# An antibody Fv against a Burkholderiales tail terminator

The surface this antibody covers on the Burkholderiales tail terminator consists of two helical stretches and the loop that follows the first. It is largely nonpolar, with alanines, prolines, leucines, a valine and a tryptophan, but the helices also carry positive charges. Every structure and binding outcome here comes from prediction, and none from measurement.

Target sequence: MSDPVRVAFESRLAALVPALPTAWENTAYTPNLSVAFQKPALLRAAPENPAMGSAFYRETGVFQVTLCYPLNGGSGAADDRAKLIRGWFPRGSSVTASGVTVTIQRTPTIGPGASDGSFWCVPVSIPYYANILP

Starting Fv: VH: QVQLVESGGGVVQPGRSLRLSCAASGFTFSDYALHWVRQAPGKGLEWVAIIYAGKNNKYYADSVKGRFTISRDNSKNTLHLQMNSLRAEDTAIYYCARLDSRADDDDFWLIVDVWGQGTTVTVSS VL: QSVLTQPPSVSEAPRQRVTISCSGSSSNIGYDIGNWYQQFPGKAPKLLIYYGRKRPSGVSDRFSGSKSGTSASLAISGLQSEDEAYYYCAANDGSILISVFGGGTKLTVL

Backbone model:
């Protein structure tokens, strides 16, 4: 069964227009060095245990989208895309899958770009929480 | 040059079917979500249906749900609207339209940035 | 029909300024009021203003917009006869990528 937090984030990311080729986590993907793509990853933190008497636990973490753009094209294209992703996941908004609501905890952070040897890469980090009913 | 061209409109009797097409050019069709928006004579714009890029997600206005089917053929760069069980209130100009997004530092918004010329559907006895 | 309310018509003399208002309720708006479309009779709509104040390339600086809360306003300065058209405000629902349109405002240049 797919993790509802992952499904919620991946479905939302996939809906952003225009679409960008996506290397889904743990799925085969062969990059084309001339074509920009994105790499989402769900980075979970340890669950929070609420006060005694609560019927739920809180899952927190970061949905990170790494934007990979062809080298030697400057930084503007990846930065422009990062702003689209930041606006697509605004602070306080929610995405839902399988009855689980995931809330964007803070405005996404656009990290510094760097080359990975093949692409110019810019990470976008989307912090979240979800209250899970056991 | 980005362009959308609708076809397939006509005059039909209530209860009949009609299929609209929209030919796209000048952009990577498969990367975009596309809509049908209609405008009844003398009336405003009404959203009808959307089909997403890259997935088969489709959504419909309540007034057409169950009767209309949106589809796309990315190999031919075409969008379609199959309209069944047509009613007089479906009489309108039907526009094909492209959704895009814009952002700067603090701002994000969606826009409908490209429209076709429209194709007219008349449902009358 | 429409969840966004616009006046059905406005009019003003040439070279003057006119404003067109648009309002929605917080329960009926997705997250993004402030797109404006211009439509001449027999023609498709054209994007005029987005995000309440931004102009696409090729749109005259005589067109300007503002937004506040669930309201938006379009202003047209230096009115010309070719500005006679219908003007639609819109709000977008980003959850399903749709636009919700106002009922439209007919602009007459006297």
């Amino acid at each position: 069964m797919s993790d509802p937090v992952r499904v919620a984030f991946e479905s939302r990311l996939a809906a952003l227009v225009p679409a960008l080729p996506t290397a889904w986590e743990n799925t085969a993907y062969t990059p084309n060095l001339s074509v920009a793509f994105q790499k989402p990853a769900l980075l979970r933190a340890a669950p929070e245990n609420p006060a005694m008497g609560s019927a739920f636990y809180r899952e927190t973490g970061v949905f990170q989208v790494t934007l990979c753009y062809p080298l030697n094209g400057g930084s503007g294209a990846a930065d422009d895309r990062a702003k689209l992703i930041r606006g697509w996941f605004p602070r306080g908004s929610s995405v839902t899958a399988s009855g689980v609501t995931v809330t964007i905890q803070r405005t996404p952070t656009i990290g510094p770009g760097a080359s990975d040897g093949s692409f110019w890469c810019v990470p976008v980090s989307i912090p979240y929480y979800a209250n899970i009913l056991p | 040059q980005v362009q959308l061209v609708e076809s397939g409109g006509g005059v039909v009797q209530p209860g009949r079917s009609l299929r609209l097409s929209c030919a796209a050019s000048g952009f990577t069709f498969s990367d975009y979500a596309l809509h049908w928006v209609r405008q009844a004579p003398g009336k405003g714009l009404e959203w009808v249906a959307i089909i997403y890029a890259g997935k088969n997600n489709k959504y419909y206005a309540d007034s057409v749900k169950g009767r209309f089917t949106i589809s796309r053929d990315n190999s031919k760069n075409t969008l379609h609207l199959q309209m069944n069980s047509l009613r007089a209130e479906d009489t309108a100009i039907y526009y094909c339209a492209r959704l895009d997004s814009r952002a700067d530092d603090d701002d994000f918004w969606l826009i409908v940035d490209v429209w076709g010329q429209g194709t007219t559907v008349t449902v009358s006895s | 029909q429409s969840v966004l309310t616009q006046p059905p018509s406005v009019s003003e003399a040439p070279r003057q300024r006119v404003t067109i208002s648009c309002s929605g309720s917080s329960s009926n708006i997705g997250y993004d009021i402030g797109n404006w479309y211009q439509q001449f009779p027999g023609k498709a709509p054209k994007l005029l203003i987005y995000y309440g104040r931004k102009r696409p390339s090729g749109v005259s600086d005589r067109f300007s917009g503002s937004k506040s809360g669930t309201s938006a306003s379009l202003a047209i300065s230096g009115l010309q006869s070719e500005d006679e058209a219908y003007y639609y405000c819109a709000a977008n629902d980003g959850s399903i990528l749709i636009s919700v349109f106002g009922g439209g405002t007919k602009l007459t240049v006297l």

Numbering runs sequentially along each chain. Antibody residues are marked heavy or light, and all others are the target's.

At the start, CDR-H1 lies against Pro18 and Ala19, and heavy Tyr52 against Ala15. From CDR-H3, heavy Leu99 and heavy Ser101 hold Val17, while heavy Ala103, heavy Asp105 and heavy Phe108 follow the helix from Lys83 to Trp88. CDR-L3 reaches Arg12 and Trp88. Each variant is built on and compared with the baseline, the best design so far.

## Heavy A103T and light L97I

The predicted verdict on heavy A103T with light L97I is much worse binding. In the baseline, heavy Ala103 rests against Lys83 and Leu84, and light Leu97 against Trp88. Both replacements branch at the beta carbon, which may crowd those contacts, but the variant has no reliable placement in which to check.

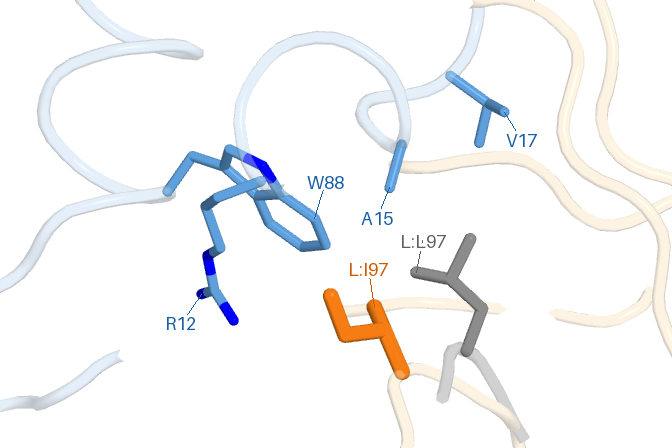
Light L97I near target Arg12, Ala15, Val17 and Trp88, with the old side chain gray, the new one orange and the target's residues blue. In every panel, a dashed line is a polar contact in that particular model; a bond that most other predictions lack is treated as absent in the text.

## Heavy A33M

With heavy A33M present, modelled binding appears greatly diminished. This CDR-H1 alanine only grazes Val17. There may be too little room for methionine, although the complex is too uncertain to show a clash.

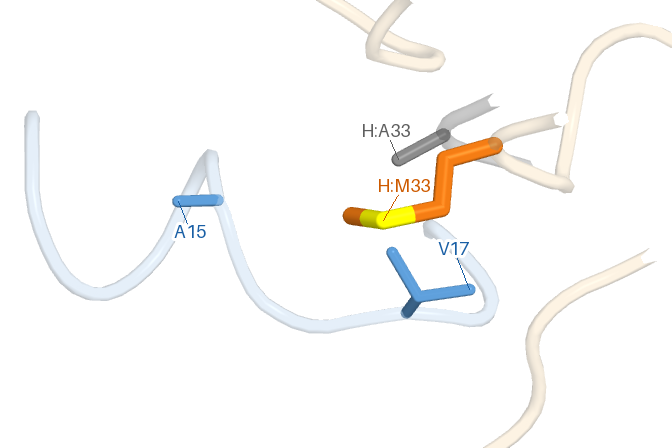
Heavy A33M beside target Ala15 and Val17.

## Heavy D100R/V112I

Upon heavy D100R/V112I, the complex is predicted to form far less readily. Heavy Asp100 skims Val17 and Pro18, and heavy Val112 makes no consistent contact. A long cation beside that nonpolar loop is the likelier problem, but two substitutions and no trustworthy pose leave the cause open.

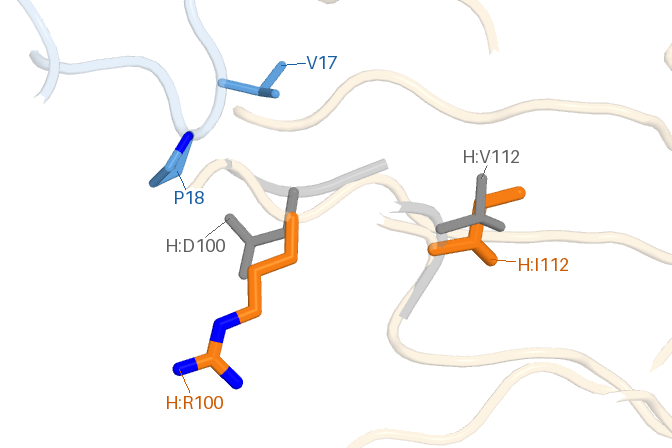
Heavy D100R/V112I laid onto the baseline pose, with target Val17 and Pro18.

## Heavy D105E

Introducing heavy D105E lowers the predicted affinity. The aspartate forms a salt bridge with Lys83 and hydrogen-bonds through its backbone to Arg86. Glutamate keeps the hydrogen bond but loses the bridge, and a new contact between heavy Lys55 and Ser11 does not compensate. The extra methylene probably puts the same charge in a less useful place.

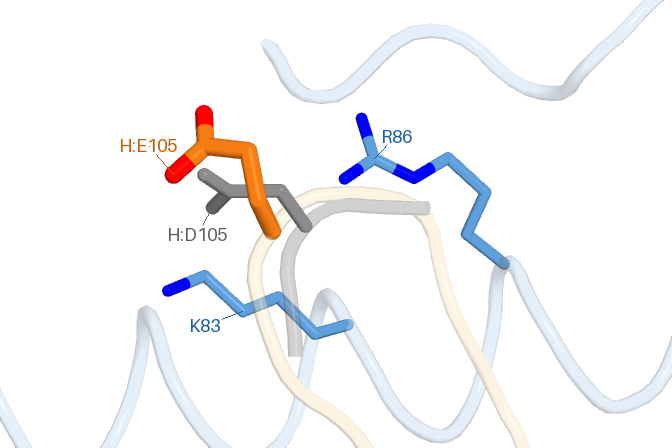
Heavy D105E with target Lys83 and Arg86.

## Heavy V112L

For heavy V112L, the computed verdict is improved binding. Neither side chain has a lasting contact with the target, so the interface does not explain the gain. Leucine might support the base of CDR-H3 better. This variant becomes the baseline.

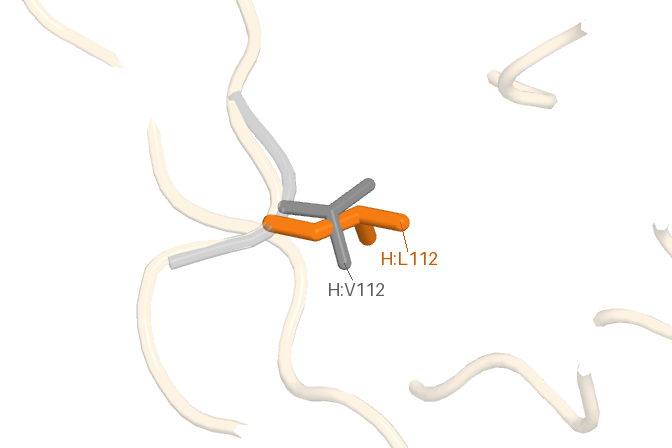
Heavy V112L, with no target residue near enough to draw.

## Heavy A103S

In the presence of heavy A103S, predicted binding falls sharply. Alanine lies against both Lys83 and Leu84, whereas serine retains only Leu84. The antibody shifts, and heavy Asp31 stops packing against Ala19. A hydroxyl is costly to strip of water, and probably suits this hydrocarbon surface less well than a methyl.

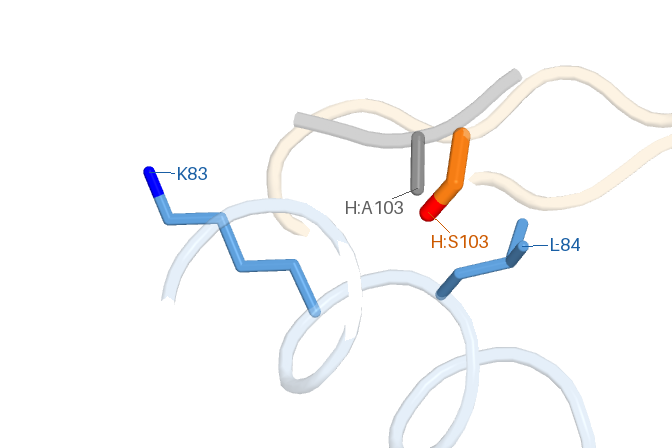
Heavy A103S against target Lys83 and Leu84.

## Heavy F108M/L110V

With heavy F108M/L110V, the complex is expected to form less readily. The phenylalanine ring nestles among Leu16, Leu84, Gly87 and Trp88, but methionine meets Trp88 and Pro90 in a shifted pose. Heavy position 110 brushes Trp88 either way.

Heavy Tyr32 gains Val17 as heavy Leu99 loses it, and packing also lapses between heavy Asp31 and Ala19 and between heavy Ala103 and Leu84. Such widespread changes suggest that the ring sets the register of the interface, though its effect is not isolated.

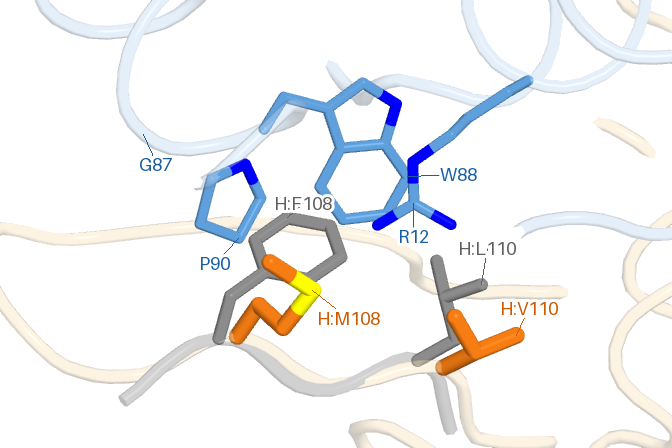
Heavy F108M/L110V, with the old binder laid onto the new pose, near target Arg12, Gly87, Trp88 and Pro90.

## Heavy A33G/S101R

Introducing heavy A33G/S101R greatly lowers the computed affinity, and no dependable pose emerges. Heavy Ser101 hydrogen-bonds to the backbone of Val17, a close approach that arginine would probably struggle to make. Glycine also removes the methyl beside Val17 and may loosen CDR-H1. Either could be responsible.

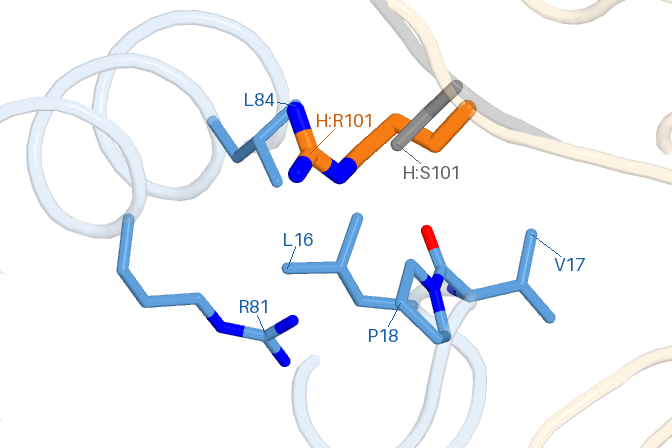
Heavy S101R laid onto the baseline pose, among target Leu16, Val17, Pro18, Arg81 and Leu84.

## Heavy S101G/F108I

The prediction for heavy S101G/F108I is much weaker binding. Glycine bonds to Val17 backbone to backbone, but has no hydroxyl to offer. The antibody adopts a different pose, with isoleucine on Trp88 and Pro90 and the contacts with Leu16, Leu84 and Gly87 gone. Methionine does the same, which suggests that hydrophobicity alone cannot replace the flat ring.

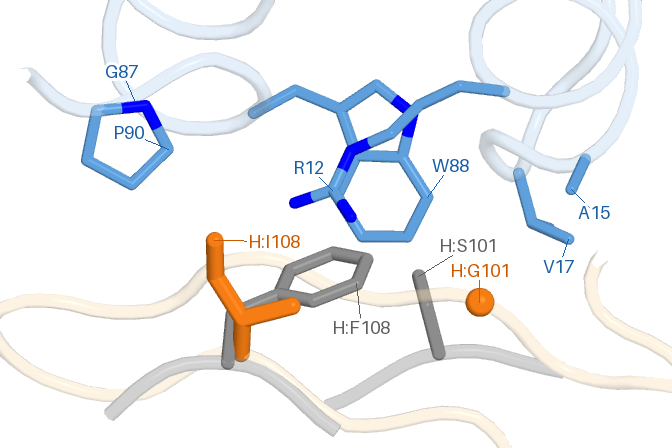
Heavy S101G/F108I, with the old binder laid onto the new pose, near target Val17, Gly87, Trp88 and Pro90.

## Heavy G54F/F108L

With heavy G54F/F108L present, modelled binding appears severely diminished. Heavy Gly54, in CDR-H2, just reaches Ala14, and phenylalanine there adds bulk while restricting the backbone. Leucine meanwhile removes the ring next to Trp88. The antibody cannot be placed with confidence, so both explanations remain tentative.

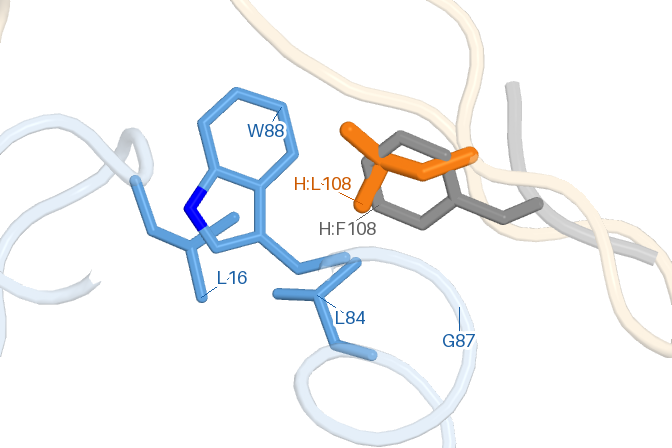
Heavy F108L among target Leu16, Leu84, Gly87 and Trp88.

## Heavy D31Y/D100T

Upon heavy D31Y/D100T, the complex is predicted to form more readily. Heavy Tyr31 preserves the aspartate's packing against Pro18 and Ala19 and its backbone hydrogen bond with Ala19, then extends to Pro21. Aromatic rings sit well against prolines, making this a plausible source of the gain.

Heavy Thr100 still only skims Val17 and Pro18, but it removes a charge beside them, and neighbouring heavy Ser101 adds a backbone-to-backbone bond with Val17. The credit cannot be divided, and both substitutions enter the baseline.

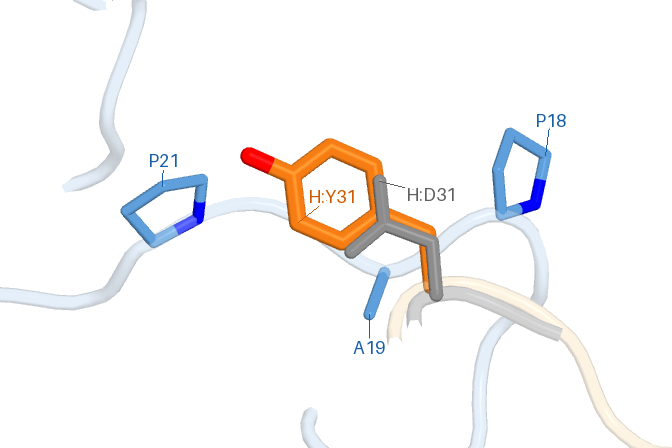
Heavy D31Y beside target Pro18, Ala19 and Pro21.

## Heavy D104S and light L97V

Introducing heavy D104S with light L97V sharply reduces the expected affinity. Heavy Asp104 lies at the fringe of Lys83 and Arg86, and serine loses even that contact. Light Val97 still meets Trp88, as leucine does. Lost electrostatic attraction is a reasonable explanation, although the shorter valine may also contribute.

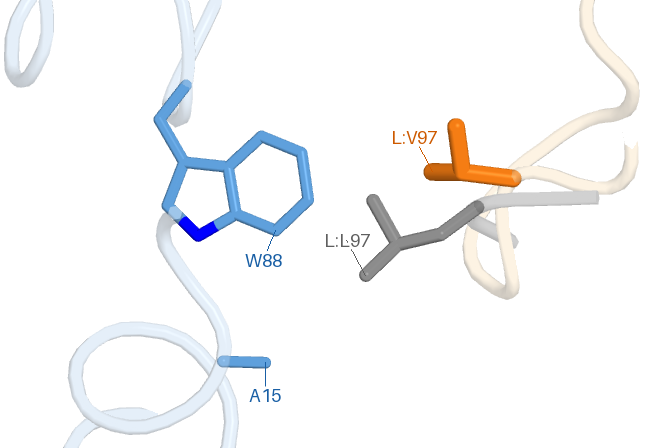
Light L97V with target Ala15 and Trp88.

## Heavy T100Y and light S95W

The computed verdict on heavy T100Y with light S95W is far poorer binding. Tyrosine turns a glancing contact with Pro18 into proper packing. The tryptophan reaches target Ser94 and Val95, whereas light Ser95 merely grazes Arg12. However, heavy Ser101 loses its backbone-to-backbone bond with Val17, so the added bulk may disturb the fit along the target loop.

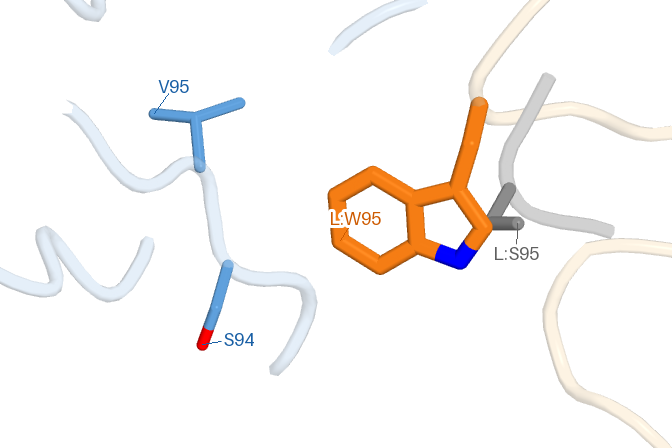
Light S95W with target Ser94 and Val95.

## Heavy D104K

In the presence of heavy D104K, predicted binding is greatly diminished. Lysine gives up the aspartate's marginal contacts with Lys83 and Arg86, and heavy Asp105 loses its backbone hydrogen bond to Arg86. This substitution stands alone, so the position clearly matters to the prediction. Both it and the serine variant fit the idea that negative charge helps here even without a salt bridge.

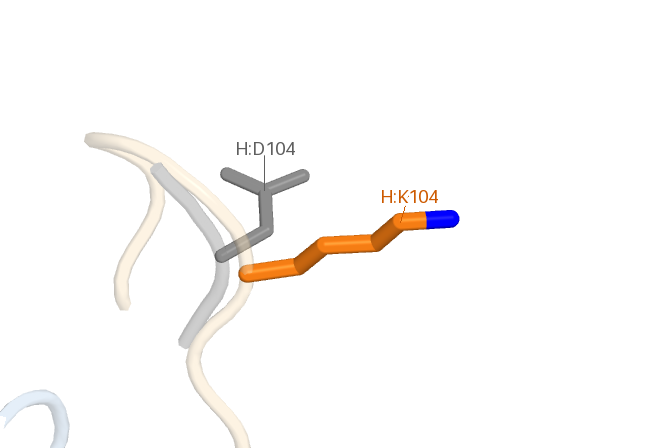
Heavy D104K, with no target residue close enough to show.

## Heavy A103Y

With heavy A103Y, the modelled complex forms less readily. Tyrosine keeps alanine's contacts with Lys83 and Leu84 and adds Gly87, while light Leu97 picks up Ala15. Against that, the backbone bond from heavy Asp105 to Arg86 disappears. Tyrosine costs less than serine does here, so size is not the whole story: the ring may preserve nonpolar packing while displacing the adjacent loop.

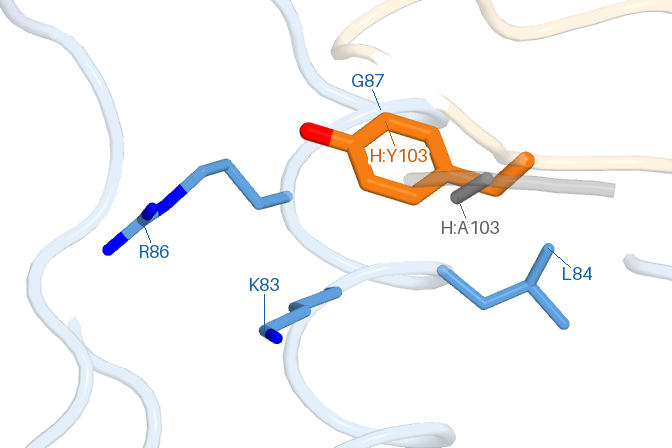
Heavy A103Y among target Lys83, Leu84, Arg86 and Gly87.

## Heavy W109S and light S95K

Introducing heavy W109S with light S95K raises the predicted affinity. Little changes at the sites themselves: heavy position 109 has no persistent contact before or after, and light position 95 still grazes Arg12. Nearby, heavy Asp105 trades its backbone bond to Arg86 for a salt bridge, and heavy Leu110 settles against Trp88. Removing the tryptophan may let CDR-H3 seat more closely, but the lysine could contribute too. Both join the baseline.

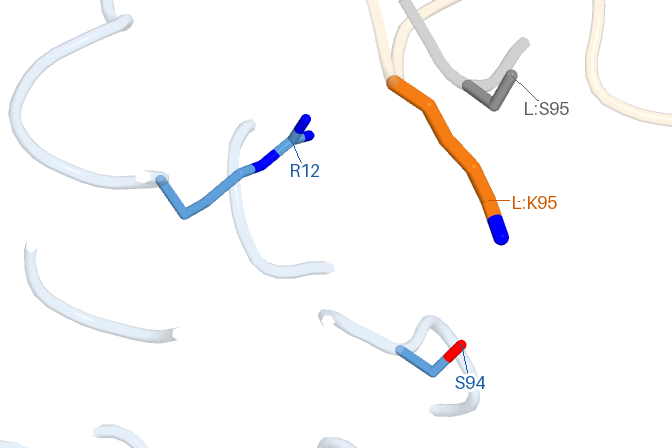
Light S95K near target Arg12 and Ser94.

## Heavy A53S/N57K

For heavy A53S/N57K, predicted binding holds about steady. Heavy Ser53 adds a faint contact with Ala14 to alanine's equally faint ones with Val17 and Ala19, and heavy position 57 remains unengaged. These CDR-H2 sites seem peripheral, and neither substitution is kept.

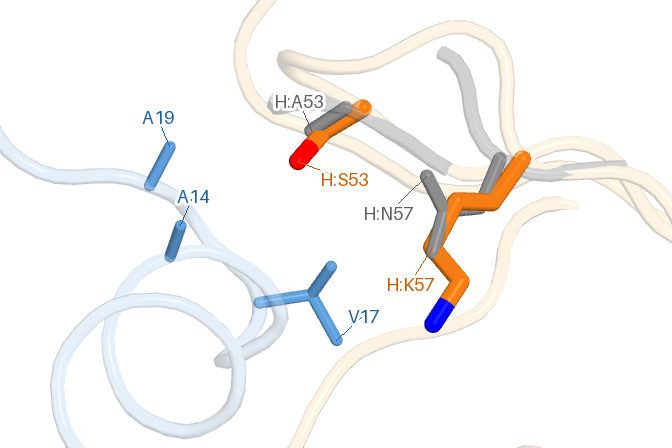
Heavy A53S/N57K with target Ala14, Val17 and Ala19.

## Heavy D31Y/D100T/W109S/V112L and light S95K together

The best design carries these five substitutions. It is predicted to bind far better than the starting Fv, and its interface is modelled with confidence.

Final Fv: VH: QVQLVESGGGVVQPGRSLRLSCAASGFTFSYYALHWVRQAPGKGLEWVAIIYAGKNNKYYADSVKGRFTISRDNSKNTLHLQMNSLRAEDTAIYYCARLTSRADDDDFSLILDVWGQGTTVTVSS VL: QSVLTQPPSVSEAPRQRVTISCSGSSSNIGYDIGNWYQQFPGKAPKLLIYYGRKRPSGVSDRFSGSKSGTSASLAISGLQSEDEAYYYCAANDGKILISVFGGGTKLTVL

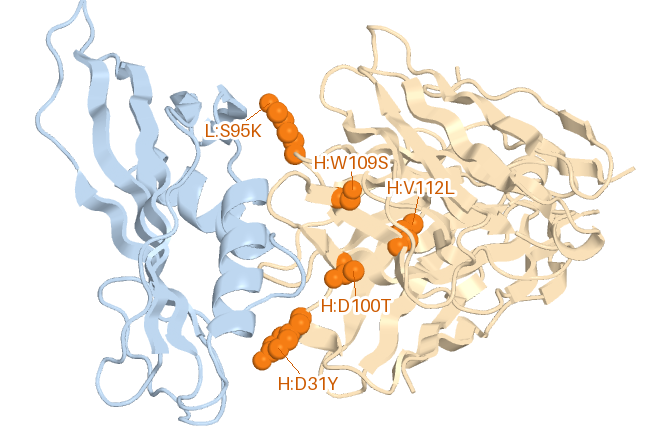
The whole final complex, with the target pale blue, the binder pale orange and the side chains that differ from the start as orange spheres.

## What this target wants from a binder

The predictions favor an interface carried by CDR-H3. Against the nonpolar patch, they prefer phenylalanine at heavy 108 and alanine at heavy 103, with leucines at heavy 110 and light 97 on Trp88. Facing Lys83 and Arg86, they favor aspartates at heavy 104 and 105, the latter forming salt bridges with both.

Along the target loop, the favored design holds Val17 with heavy Leu99 and the hydrogen bonds of heavy Ser101. Tyrosines at heavy 31 and 32 cover the prolines, and heavy Tyr52 covers Ala15. Leucine at heavy 112 helps without direct contact. Heavy Tyr31 with heavy Thr100, and heavy Ser109 with light Lys95, are supported only as pairs.

The predictions disfavor reversing the charge at heavy 104, lengthening the acid at heavy 105, serine or tyrosine at heavy 103, and methionine at heavy 33. Every variant that replaces heavy Phe108 or heavy Ser101, or puts a large residue at heavy 100, also fares worse, though each carries a second substitution. Extra packing is no guarantee of a gain, and appears to pay only when the polar links to Val17, Lys83 and Arg86 survive.